# Designing a Minibinder for a Chloroflexota HAD Family Hydrolase

What are the two proteins? The target is a HAD family hydrolase from Chloroflexota, possibly one domain of it, and the binder is a minibinder of 71 residues.

Target sequence: MIQAILFDLDDTLLGNNVDKFLSGYFSLLSEYATRYMPREQFIVDLMTCTQAVIQSNDPTVTNREVFWQLFAQRTGLDSEEMEAFFDQFYRNHFLQLESRTVKRPFAAKLVQHCLDKNLDVVIATNPLFPLVAIEARLAWAGLPVTEYDFTLVTAYENMHAAKPSPAYYSEILEKIDCAPENALMVGDDWENDIVPAQSVGIHTYWLAPADAVTPDKTPSHRGSSLQDLYVLLAAGWQPVVSGQ

Starting binder sequence: SIKFLLFMIDIAVRLIAQLQENPEDFDRDDLDDFKDEVREWGENNDVDPDEVDQFLEILEAIYELFKEEQQ

Folding the sequences together gives this model.
Amino acid sequence: MIQAILFDLDDTLLGNNVDKFLSGYFSLLSEYATRYMPREQFIVDLMTCTQAVIQSNDPTVTNREVFWQLFAQRTGLDSEEMEAFFDQFYRNHFLQLESRTVKRPFAAKLVQHCLDKNLDVVIATNPLFPLVAIEARLAWAGLPVTEYDFTLVTAYENMHAAKPSPAYYSEILEKIDCAPENALMVGDDWENDIVPAQSVGIHTYWLAPADAVTPDKTPSHRGSSLQDLYVLLAAGWQPVVSGQ
Amino acid sequence: SIKFLLFMIDIAVRLIAQLQENPEDFDRDDLDDFKDEVREWGENNDVDPDEVDQFLEILEAIYELFKEEQQ
């Protein structure tokens, strides 16, 4: 029986205008950074440091530490000062991006159902952002952390790996004390949500249009909406009992 | 989409590495190969054309930054 459910955030709980989200994000963030450096140099440093986070395999160094240690090394800027400077960005300017997102029908209802069933609910978003930014996007999804008791929200402060590394999913299981066969990962991204979760033995539910073709032979459950999953769970569906 | 973010990071870091490794030999034909890869990926993954165009401008800005530093 499942004990935990892991939800991706983007294109899973929070909806479809995400591509315009990224353009807005980079535009606002790079302009904000011009107090300290030219926007083009900031973009180079941002991309380089983020890639270092994605490639990090050191379980003793958080994704936050990987990012800021390399950023300080590259720029000569004080990490504490820069981190505080960008914290204000995420608490203020970042909030303008809500209009580039849409709520997903049934997201809040599905999460509440899981909590009512005493499942551990994890927000398994790629931990490349500060927690403050991820919590803002949760609020935009109708899932503010002040109203929903998430067991874990993965962020660069609390994780040591990133998608698509299997180590990211293993770390979640360890943090929540859950066997892989007792967890279900729900996400839209085959390569980042489904393949690596399956590789560590987590059950998966791929959110995809009915006509979507799987890129490989990785087994997964699937459906086209959060409502479909809600109906299954409300009927007592279990990934081990139902099969695929 | 996080998928586009990860793709953008991969492309940008590969471009930066090429510009650092081959500063005199990397030219606009090489940059155009990166841009074509972005356009193809964007079409295959239904990325908003405006998002693709913005990223192409970012790649151009990275290229110009490195070529300016050589002068």

Where does the binder sit? The target's site joins a greasy helical surface (Phe21, Leu22, Phe26, Ile43, Val44, Met47, Ile54) to loops rich in acid (Asp8, Asp10, Asp11, Asp188, Asp189), with Lys20 nearby. The binder meets it with its first loop, helix 1 and helix 3.

How are the effects known? Each one is read from an interface score given by a structure prediction model, so structures and outcomes alike are computed, not measured.

1. What happens when the first mutant combines Ser1Gly, in the binder's opening loop, with Ile16Leu, in helix 1? It is predicted to bind far more weakly than the starting design, which stays the current lead. There, the backbone of Ser1 hydrogen-bonds to target Asp19 and Ile16 packs against Val44. The mutant's placement is too uncertain to read new contacts, so the cause stays open.

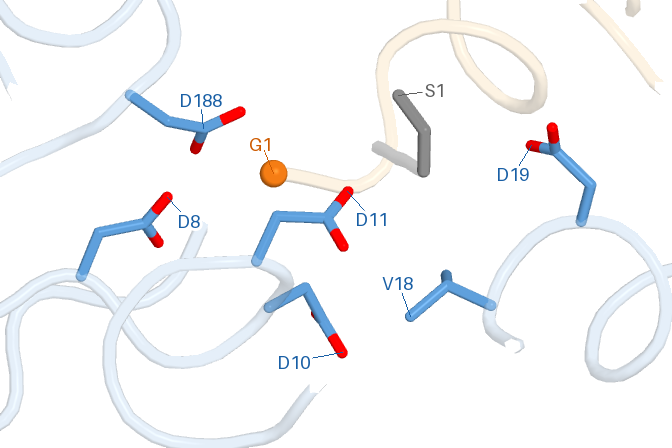
Close-up of Ser1Gly laid onto the earlier design's pose, with target Asp8, Asp10, Asp11, Val18, Asp19 and Asp188; the old side chain is gray, the new one orange and the target's residues blue. Throughout, dashed lines are the polar contacts of just the one model drawn; the text goes by what most predictions agree on, which may be fewer bonds.

2. Can the lead take Ile2Gly in the loop together with Leu65Tyr near the end of helix 3? This mutant is predicted to stabilize the complex by a large margin, and both swaps carry forward. Ile2 lay on target Asp10, which Gly2 only grazes. Tyr65 keeps Leu65's contacts with Glu40 and Gln41 and adds Val44, while Ser1 gains backbone hydrogen bonds to Asp10 and Asp11. Perhaps the broad aromatic ring helps by covering more surface, but the two swaps are not separated.

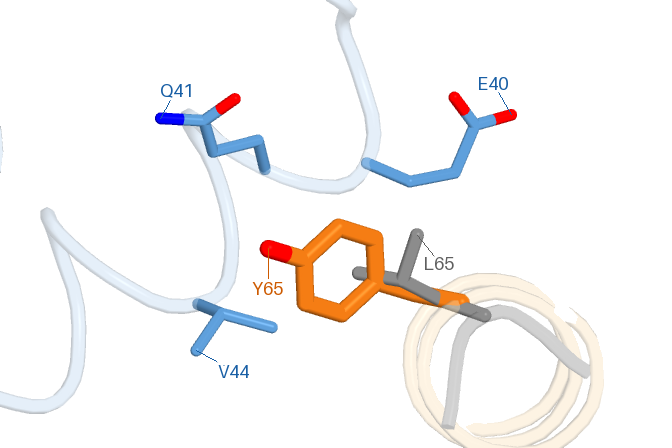
Close-up of Leu65Tyr with target Glu40, Gln41 and Val44.

3. What do Leu6Val and Ile16Leu, both in helix 1, do to the current lead? They make a far poorer predicted binder, and the lead stands. Leu6 packs on target Ile54; the shorter Val6 only grazes it and Asn126. Leu16 still reaches Val44, yet Tyr65 loses that residue and Ile62 loses Ile43. A smaller side chain at position 6 may leave a gap, though either swap could be at fault.

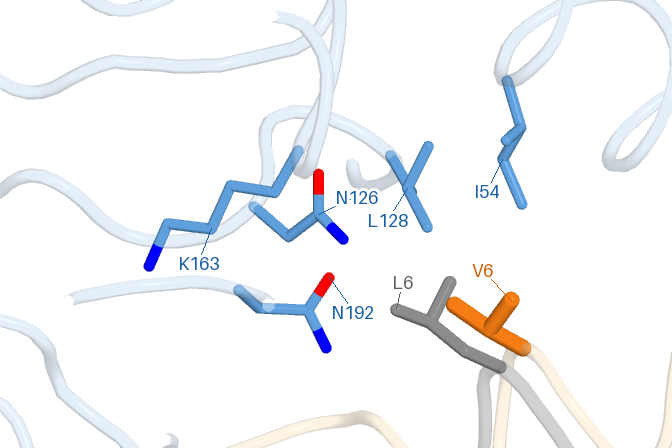
Close-up of Leu6Val with target Ile54, Asn126, Leu128, Lys163 and Asn192.

4. How does helix 3 respond to Glu51Leu, Ile58Gly and Tyr65Ile at once? The mutant ranks far worse, so nothing is kept. In the lead, Glu51 packs on target Lys20 and its side chain hydrogen-bonds to the backbone of Phe21 and Ser23; Ile58 rests on Phe26, and Tyr65 on Glu40, Gln41 and Val44. No replacement can be placed reliably. Losing charge, bulk and an aromatic ring together may be too much, but the shares are unknown.

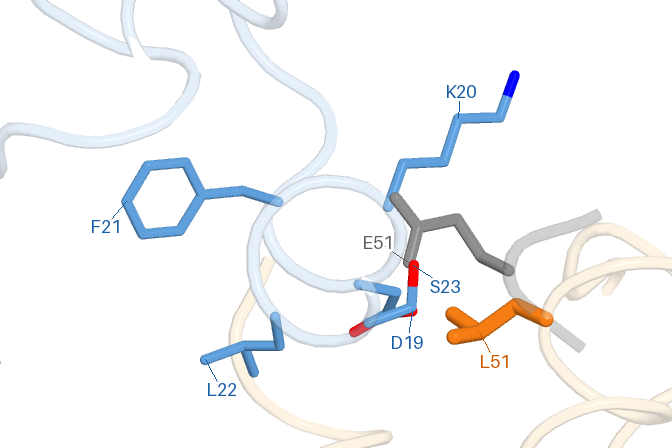
Close-up of Glu51Leu with target Asp19, Lys20, Phe21, Leu22 and Ser23.

5. Would Ser1Lys suit the acidic loops, when joined by Val13Pro and Ile16Leu in helix 1? The complex is predicted to be strongly destabilized, and the lead is unchanged. Lys1 does form salt bridges with target Asp11 and Asp188, but the whole binder shifts: Pro13 and Leu16 now lie on Met47, and Leu6 leaves Ile54. Proline commonly disrupts helices, which may contribute; the trio cannot be untangled.

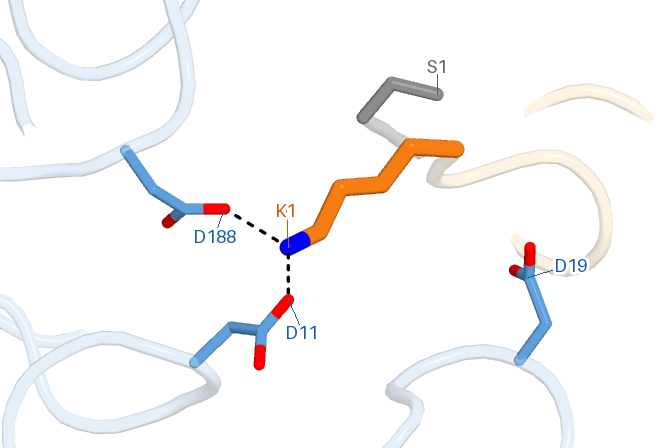
Close-up of Ser1Lys, the old binder laid onto the new pose, with target Asp11, Asp19 and Asp188.

6. Is a polar ring acceptable at position 6, in a mutant with Leu6His and Ile16Leu? By prediction it binds far more weakly, leaving the lead in place. His6 keeps Leu6's contact with target Ile54 and adds a hydrogen bond to Asn126, while Leu16 keeps Val44. Elsewhere, Ile9 loses Ile54 and Glu51 loses its bond to the backbone of Ser23. A polar group against a greasy surface may cost more than it earns, though Ile16Leu shares the blame.

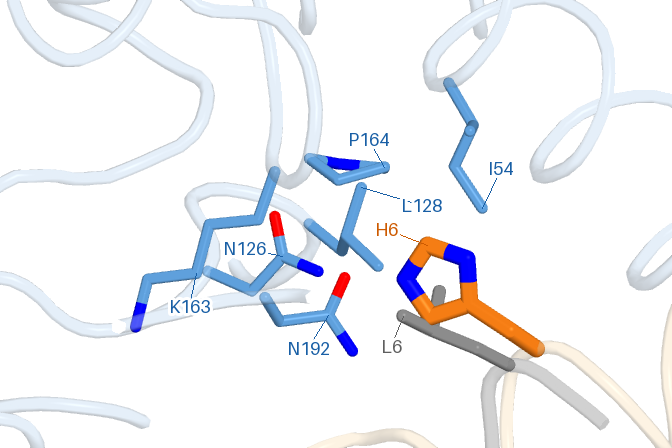
Close-up of Leu6His with target Ile54, Asn126, Leu128, Lys163, Pro164 and Asn192.

7. What if helix 1 gets larger rings, Leu6Tyr and Ile9Trp, while helix 3 takes Glu51Asp? The result ranks far below the current lead, which is retained. Before the swaps, Leu6 meets target Ile54, Ile9 meets Thr50, Gln51 and Ile54, and Glu51 holds the Lys20 to Ser23 stretch. The mutant has no dependable placement. Crowding by the two bulky rings is one plausible reason, but the trial doesn't isolate it.

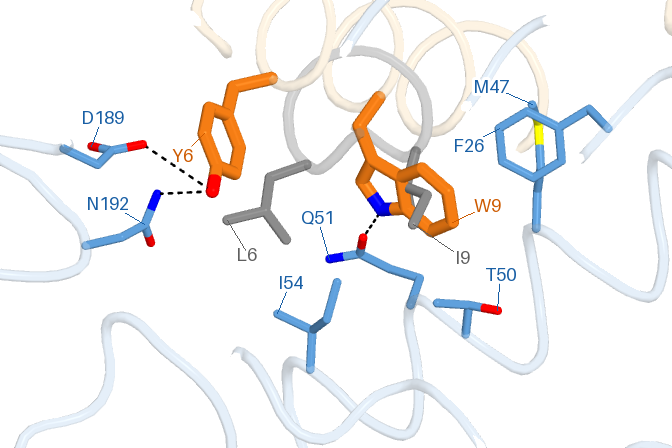
Close-up of Ile9Trp and Leu6Tyr with target Phe26, Met47, Thr50, Gln51, Ile54, Asp189 and Asn192.

8. Can Ala61Val make up for Tyr65Leu one turn along helix 3? No: this is a far poorer predicted binder, and neither swap is adopted. Val61 settles on target Glu40, where Ala61 only brushed Glu40 and Ile43. Leu65 keeps Glu40 and Gln41 but loses Val44. The missing aromatic ring may matter, though the contacts alone hardly explain so large a drop.

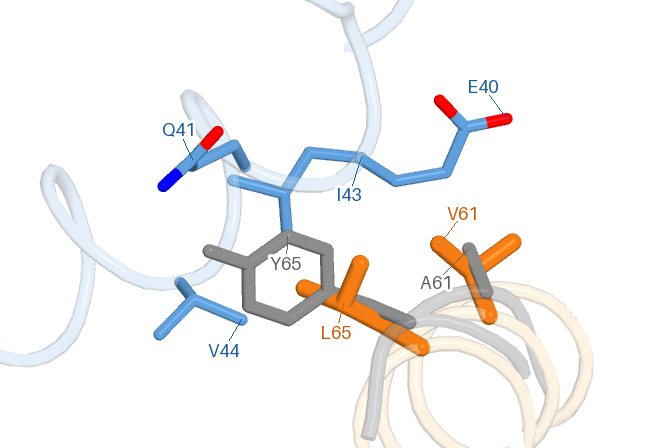
Close-up of Tyr65Leu and Ala61Val with target Glu40, Gln41, Ile43 and Val44.

9. How does helix 3 fare with Gln54Asn, Tyr65Asn and Phe66Tyr? The mutant is predicted to bind more weakly, and the lead holds. Asn54 still touches target Ser23 and Tyr66 still touches Val44, as their predecessors did. Asn65 keeps Glu40 and Val44 but drops Gln41, and binder Glu64 now sits near the like-charged Glu40. The small, polar Asn65 may cover the surface less well than tyrosine; the other swaps could also count.

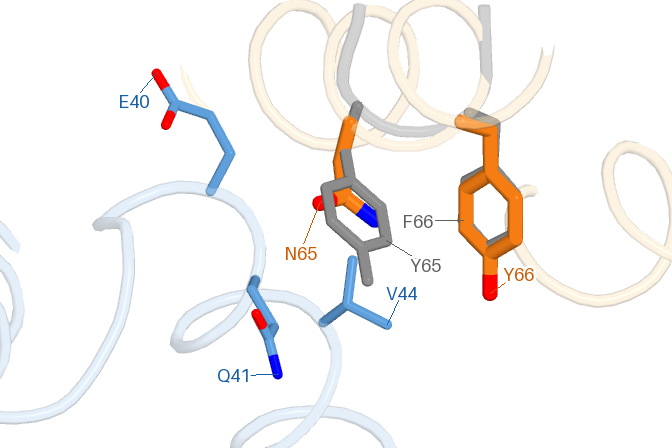
Close-up of Tyr65Asn and Phe66Tyr with target Glu40, Gln41 and Val44.

10. What follows from Ser1Lys in the loop, Ile9Lys in helix 1 and Ile62Val in helix 3? A large predicted destabilization, so the current lead remains. It has Ser1 bonded through its backbone to target Asp10 and Asp11, Ile9 on Thr50, Gln51 and Ile54, and Ile62 on Ile43 and Val44. None of the new side chains has a trustworthy position. Placing charged Lys9 at a largely greasy spot is a likely problem, not a proven one.

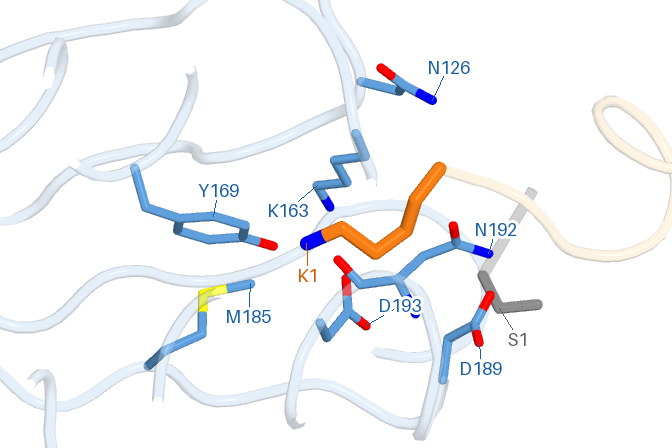
Close-up of Ser1Lys laid onto the earlier design's pose, with target Asn126, Lys163, Tyr169, Met185, Asp189, Asn192 and Asp193.

11. Do Leu5Gln and Leu6Ile in helix 1, with Ile58Tyr in helix 3, improve the fit? They rank far worse, and the lead carries on. Leu5 packs on target Phe26 and Phe129, whereas Gln5 packs on Leu22 alone. Ile6 no longer reaches Ile54, and Tyr58 only skims Phe26, which Ile58 had covered. Polar Gln5 may suit this greasy pocket poorly, but all three swaps loosen contacts.

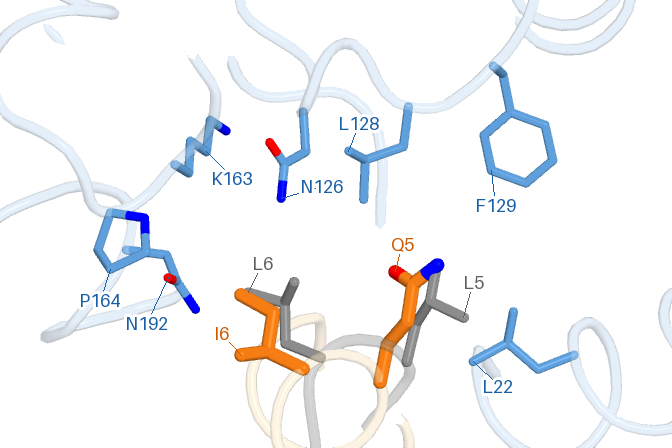
Close-up of Leu6Ile and Leu5Gln with target Leu22, Asn126, Leu128, Phe129, Lys163, Pro164 and Asn192.

12. Does Ser1Gly behave differently when paired with Glu51Gln in helix 3? This mutant is predicted to bind about as tightly as the current lead, which is kept. Gly1 holds on through its backbone, bonding to target Asp8, Asp10 and Asp188. Gln51 stays on Lys20 but loses Glu51's hydrogen bonds to the backbone of Phe21 and Ser23. Gains at one end may offset losses at the other; the pair leaves that unsettled.

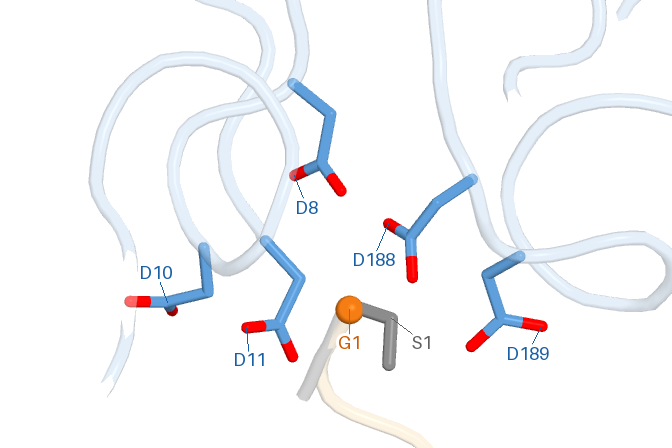
Close-up of Ser1Gly with target Asp8, Asp10, Asp11, Asp188 and Asp189.

13. Should position 2 regain a greasy side chain, through Gly2Val alongside Ile16Leu? The pair is predicted to destabilize the complex greatly, and the lead keeps Gly2 and Ile16. Val2 packs on target Asp10, which Gly2 barely met, while Ser1 loses its backbone bond to that same residue. Leu16 still covers Val44. Bulk at position 2 may disturb the loop's bonding, but Ile16Leu is a second suspect.

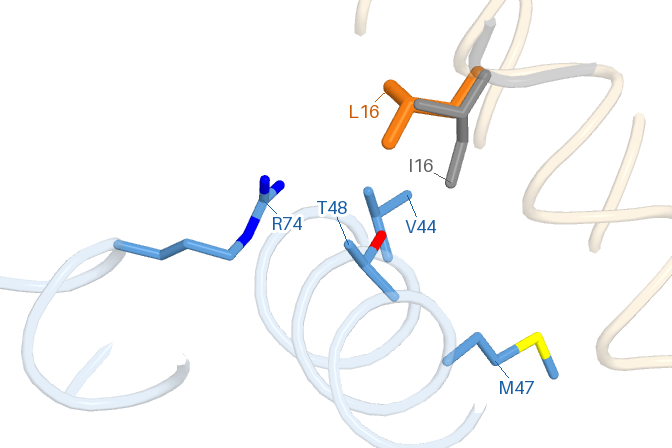
Close-up of Ile16Leu with target Val44, Met47, Thr48 and Arg74.

14. What comes of Ser1Gly, Val13Ala in helix 1 and Ala61Met in helix 3? The mutant is a better predicted binder, and all three swaps join the lead. Gly1 bonds through its backbone to target Asp8, Asp10 and Asp188, and Ala13 stays on Gln51 as Val13 did. Met61 packs on Arg39 and Glu40, where Ala61 made only faint contact. The longer side chain may add useful cover, though no single swap can claim the gain.

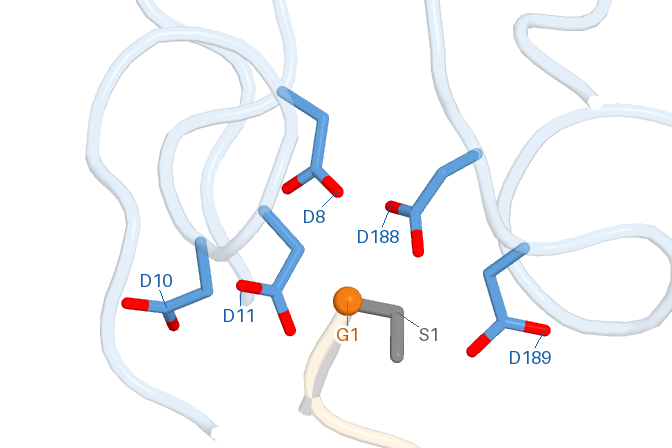
Close-up of Ser1Gly with target Asp8, Asp10, Asp11, Asp188 and Asp189.

15. Can the new lead accept Lys3Arg and Ile9Glu in helix 1 with Asp50Thr in helix 3? It ranks worse with them, so they are dropped. Arg3 packs on target Asp189, which Lys3 hardly touched. Glu9 keeps Met47, Thr50 and Ile54 and hydrogen-bonds to the backbone of Gln51. Thr50 of the binder, however, has no steady contact, whereas Asp50 made a salt bridge with Lys20. Losing that charge pairing may hurt, as may a charge at position 9.

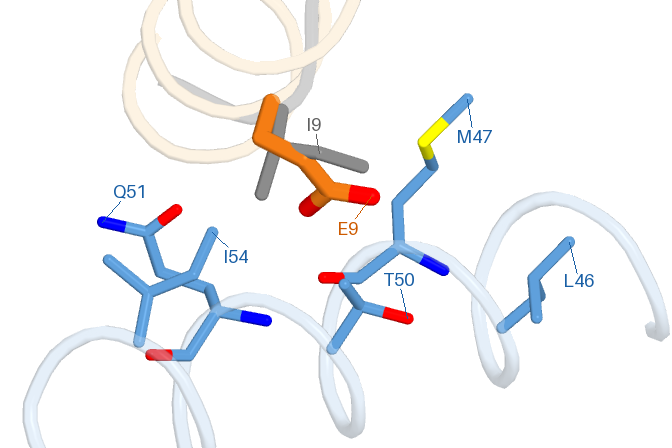
Close-up of Ile9Glu with target Leu46, Met47, Thr50, Gln51 and Ile54.

16. Do charge changes at the far end of helix 1 and just beyond it, Gln20Glu and Glu24Lys, matter? Hardly: the mutant is predicted to bind about equally well, and the lead is left alone. Glu20 forms a salt bridge with target Arg74, which Gln20 only grazed; position 24 has no steady contact either way. Glu51 slips off Ser23. The new salt bridge may simply add little at this edge.

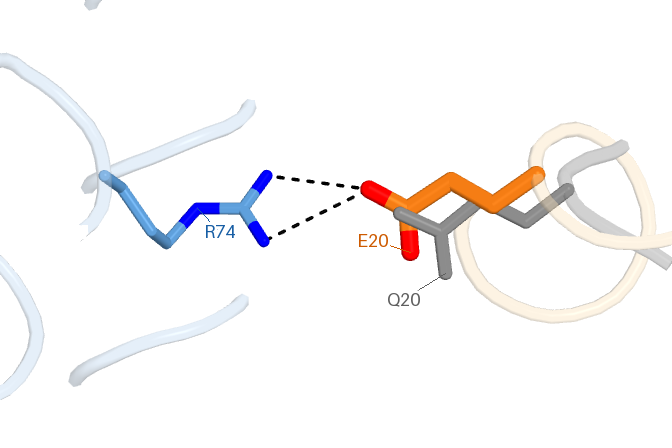
Close-up of Gln20Glu with target Arg74.

17. What is the effect of Leu5Pro in helix 1, with Glu51Arg and Tyr65Trp in helix 3? A much weaker predicted interaction, so the current lead survives. Pro5 keeps target Leu22 but loses Phe26 and Phe129. Arg51 gives up Glu51's hydrogen bonds to Ser23 and lies close to the like-charged Arg100. Trp65 keeps Gln41 and Val44 but not Glu40. Charge repulsion around position 51 may contribute, among several possible causes.

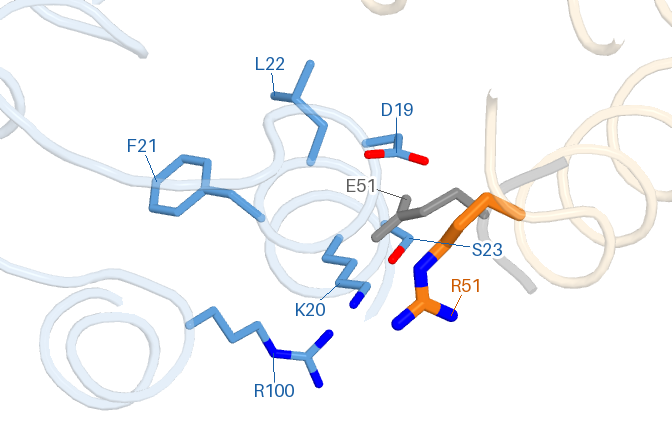
Close-up of Glu51Arg with target Asp19, Lys20, Phe21, Leu22, Ser23 and Arg100.

18. Does helix 3 work with two leucines, Glu51Leu and Ile62Leu? The mutant is predicted to bind more weakly, and the lead stays as it was. Leu51 packs on target Asp19, losing Lys20 and the hydrogen bonds to Ser23. Leu62 only skims Ile43 and Val44, which Ile62 had covered. A greasy side chain cannot replace Glu51's polar bonds, a likely but unisolated reason.

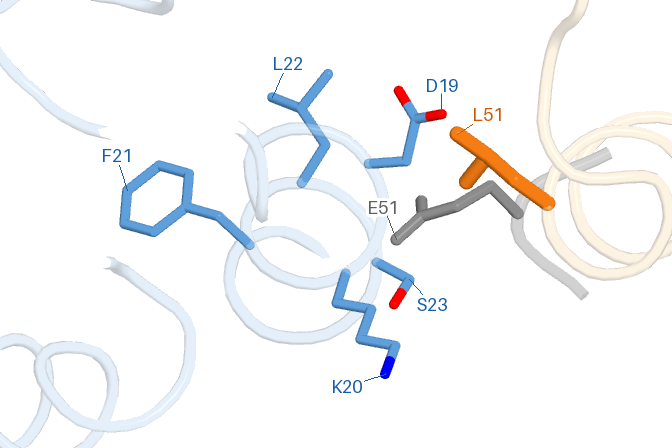
Close-up of Glu51Leu with target Asp19, Lys20, Phe21, Leu22 and Ser23.

Which design is the overall best? It is the lead from the fourteenth mutant, carrying Ser1Gly, Ile2Gly, Val13Ala, Ala61Met and Leu65Tyr, and it is predicted to bind far more tightly than the start.

Final binder sequence: GGKFLLFMIDIAARLIAQLQENPEDFDRDDLDDFKDEVREWGENNDVDPDEVDQFLEILEMIYEYFKEEQQ

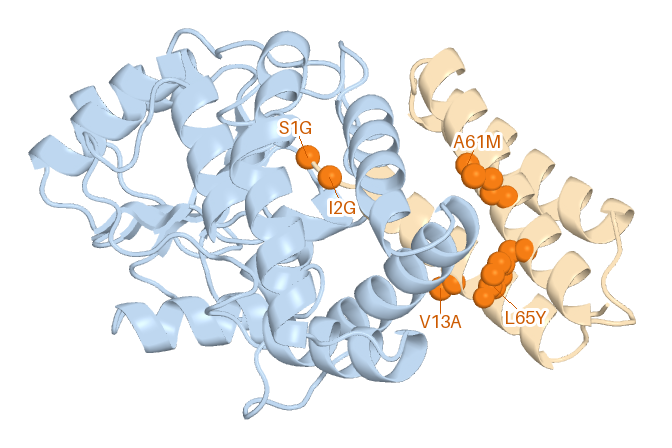
The whole final complex, with the target pale blue, the binder pale orange and the side chains that differ from the start shown as orange spheres.

What, then, does this target want from a binder? The predictions favor a slim opening loop, with glycine at positions 1 and 2, whose backbone can bond to the target's acidic loops; lysine at position 1 fails in both mutants that carry it, always in company. In helix 1, they favor leucine at 5 and 6 and isoleucine at 9 against Phe26, Phe129, Ile54 and Met47. Every polar, charged, resized or reshaped substitute tried there sits in a losing mutant. Isoleucine at 16 is also the safer choice, though Ile16Leu is never tested alone.

In helix 3, Asp50 and Glu51 suit the Lys20 region. Glutamine at 51 is tolerated in one pairing, while leucine, aspartate and arginine appear only in losing ones. Isoleucine at 58 and 62 serves the greasy surface, methionine at 61 reaches Arg39 and Glu40, and tyrosine at 65 spans Glu40, Gln41 and Val44 better than any alternative tried. What to avoid is proline in helix 1, charge or poor fit on the greasy surface, and positive charge at position 51. Because the swaps came in groups, these are leanings to test one at a time, not settled rules.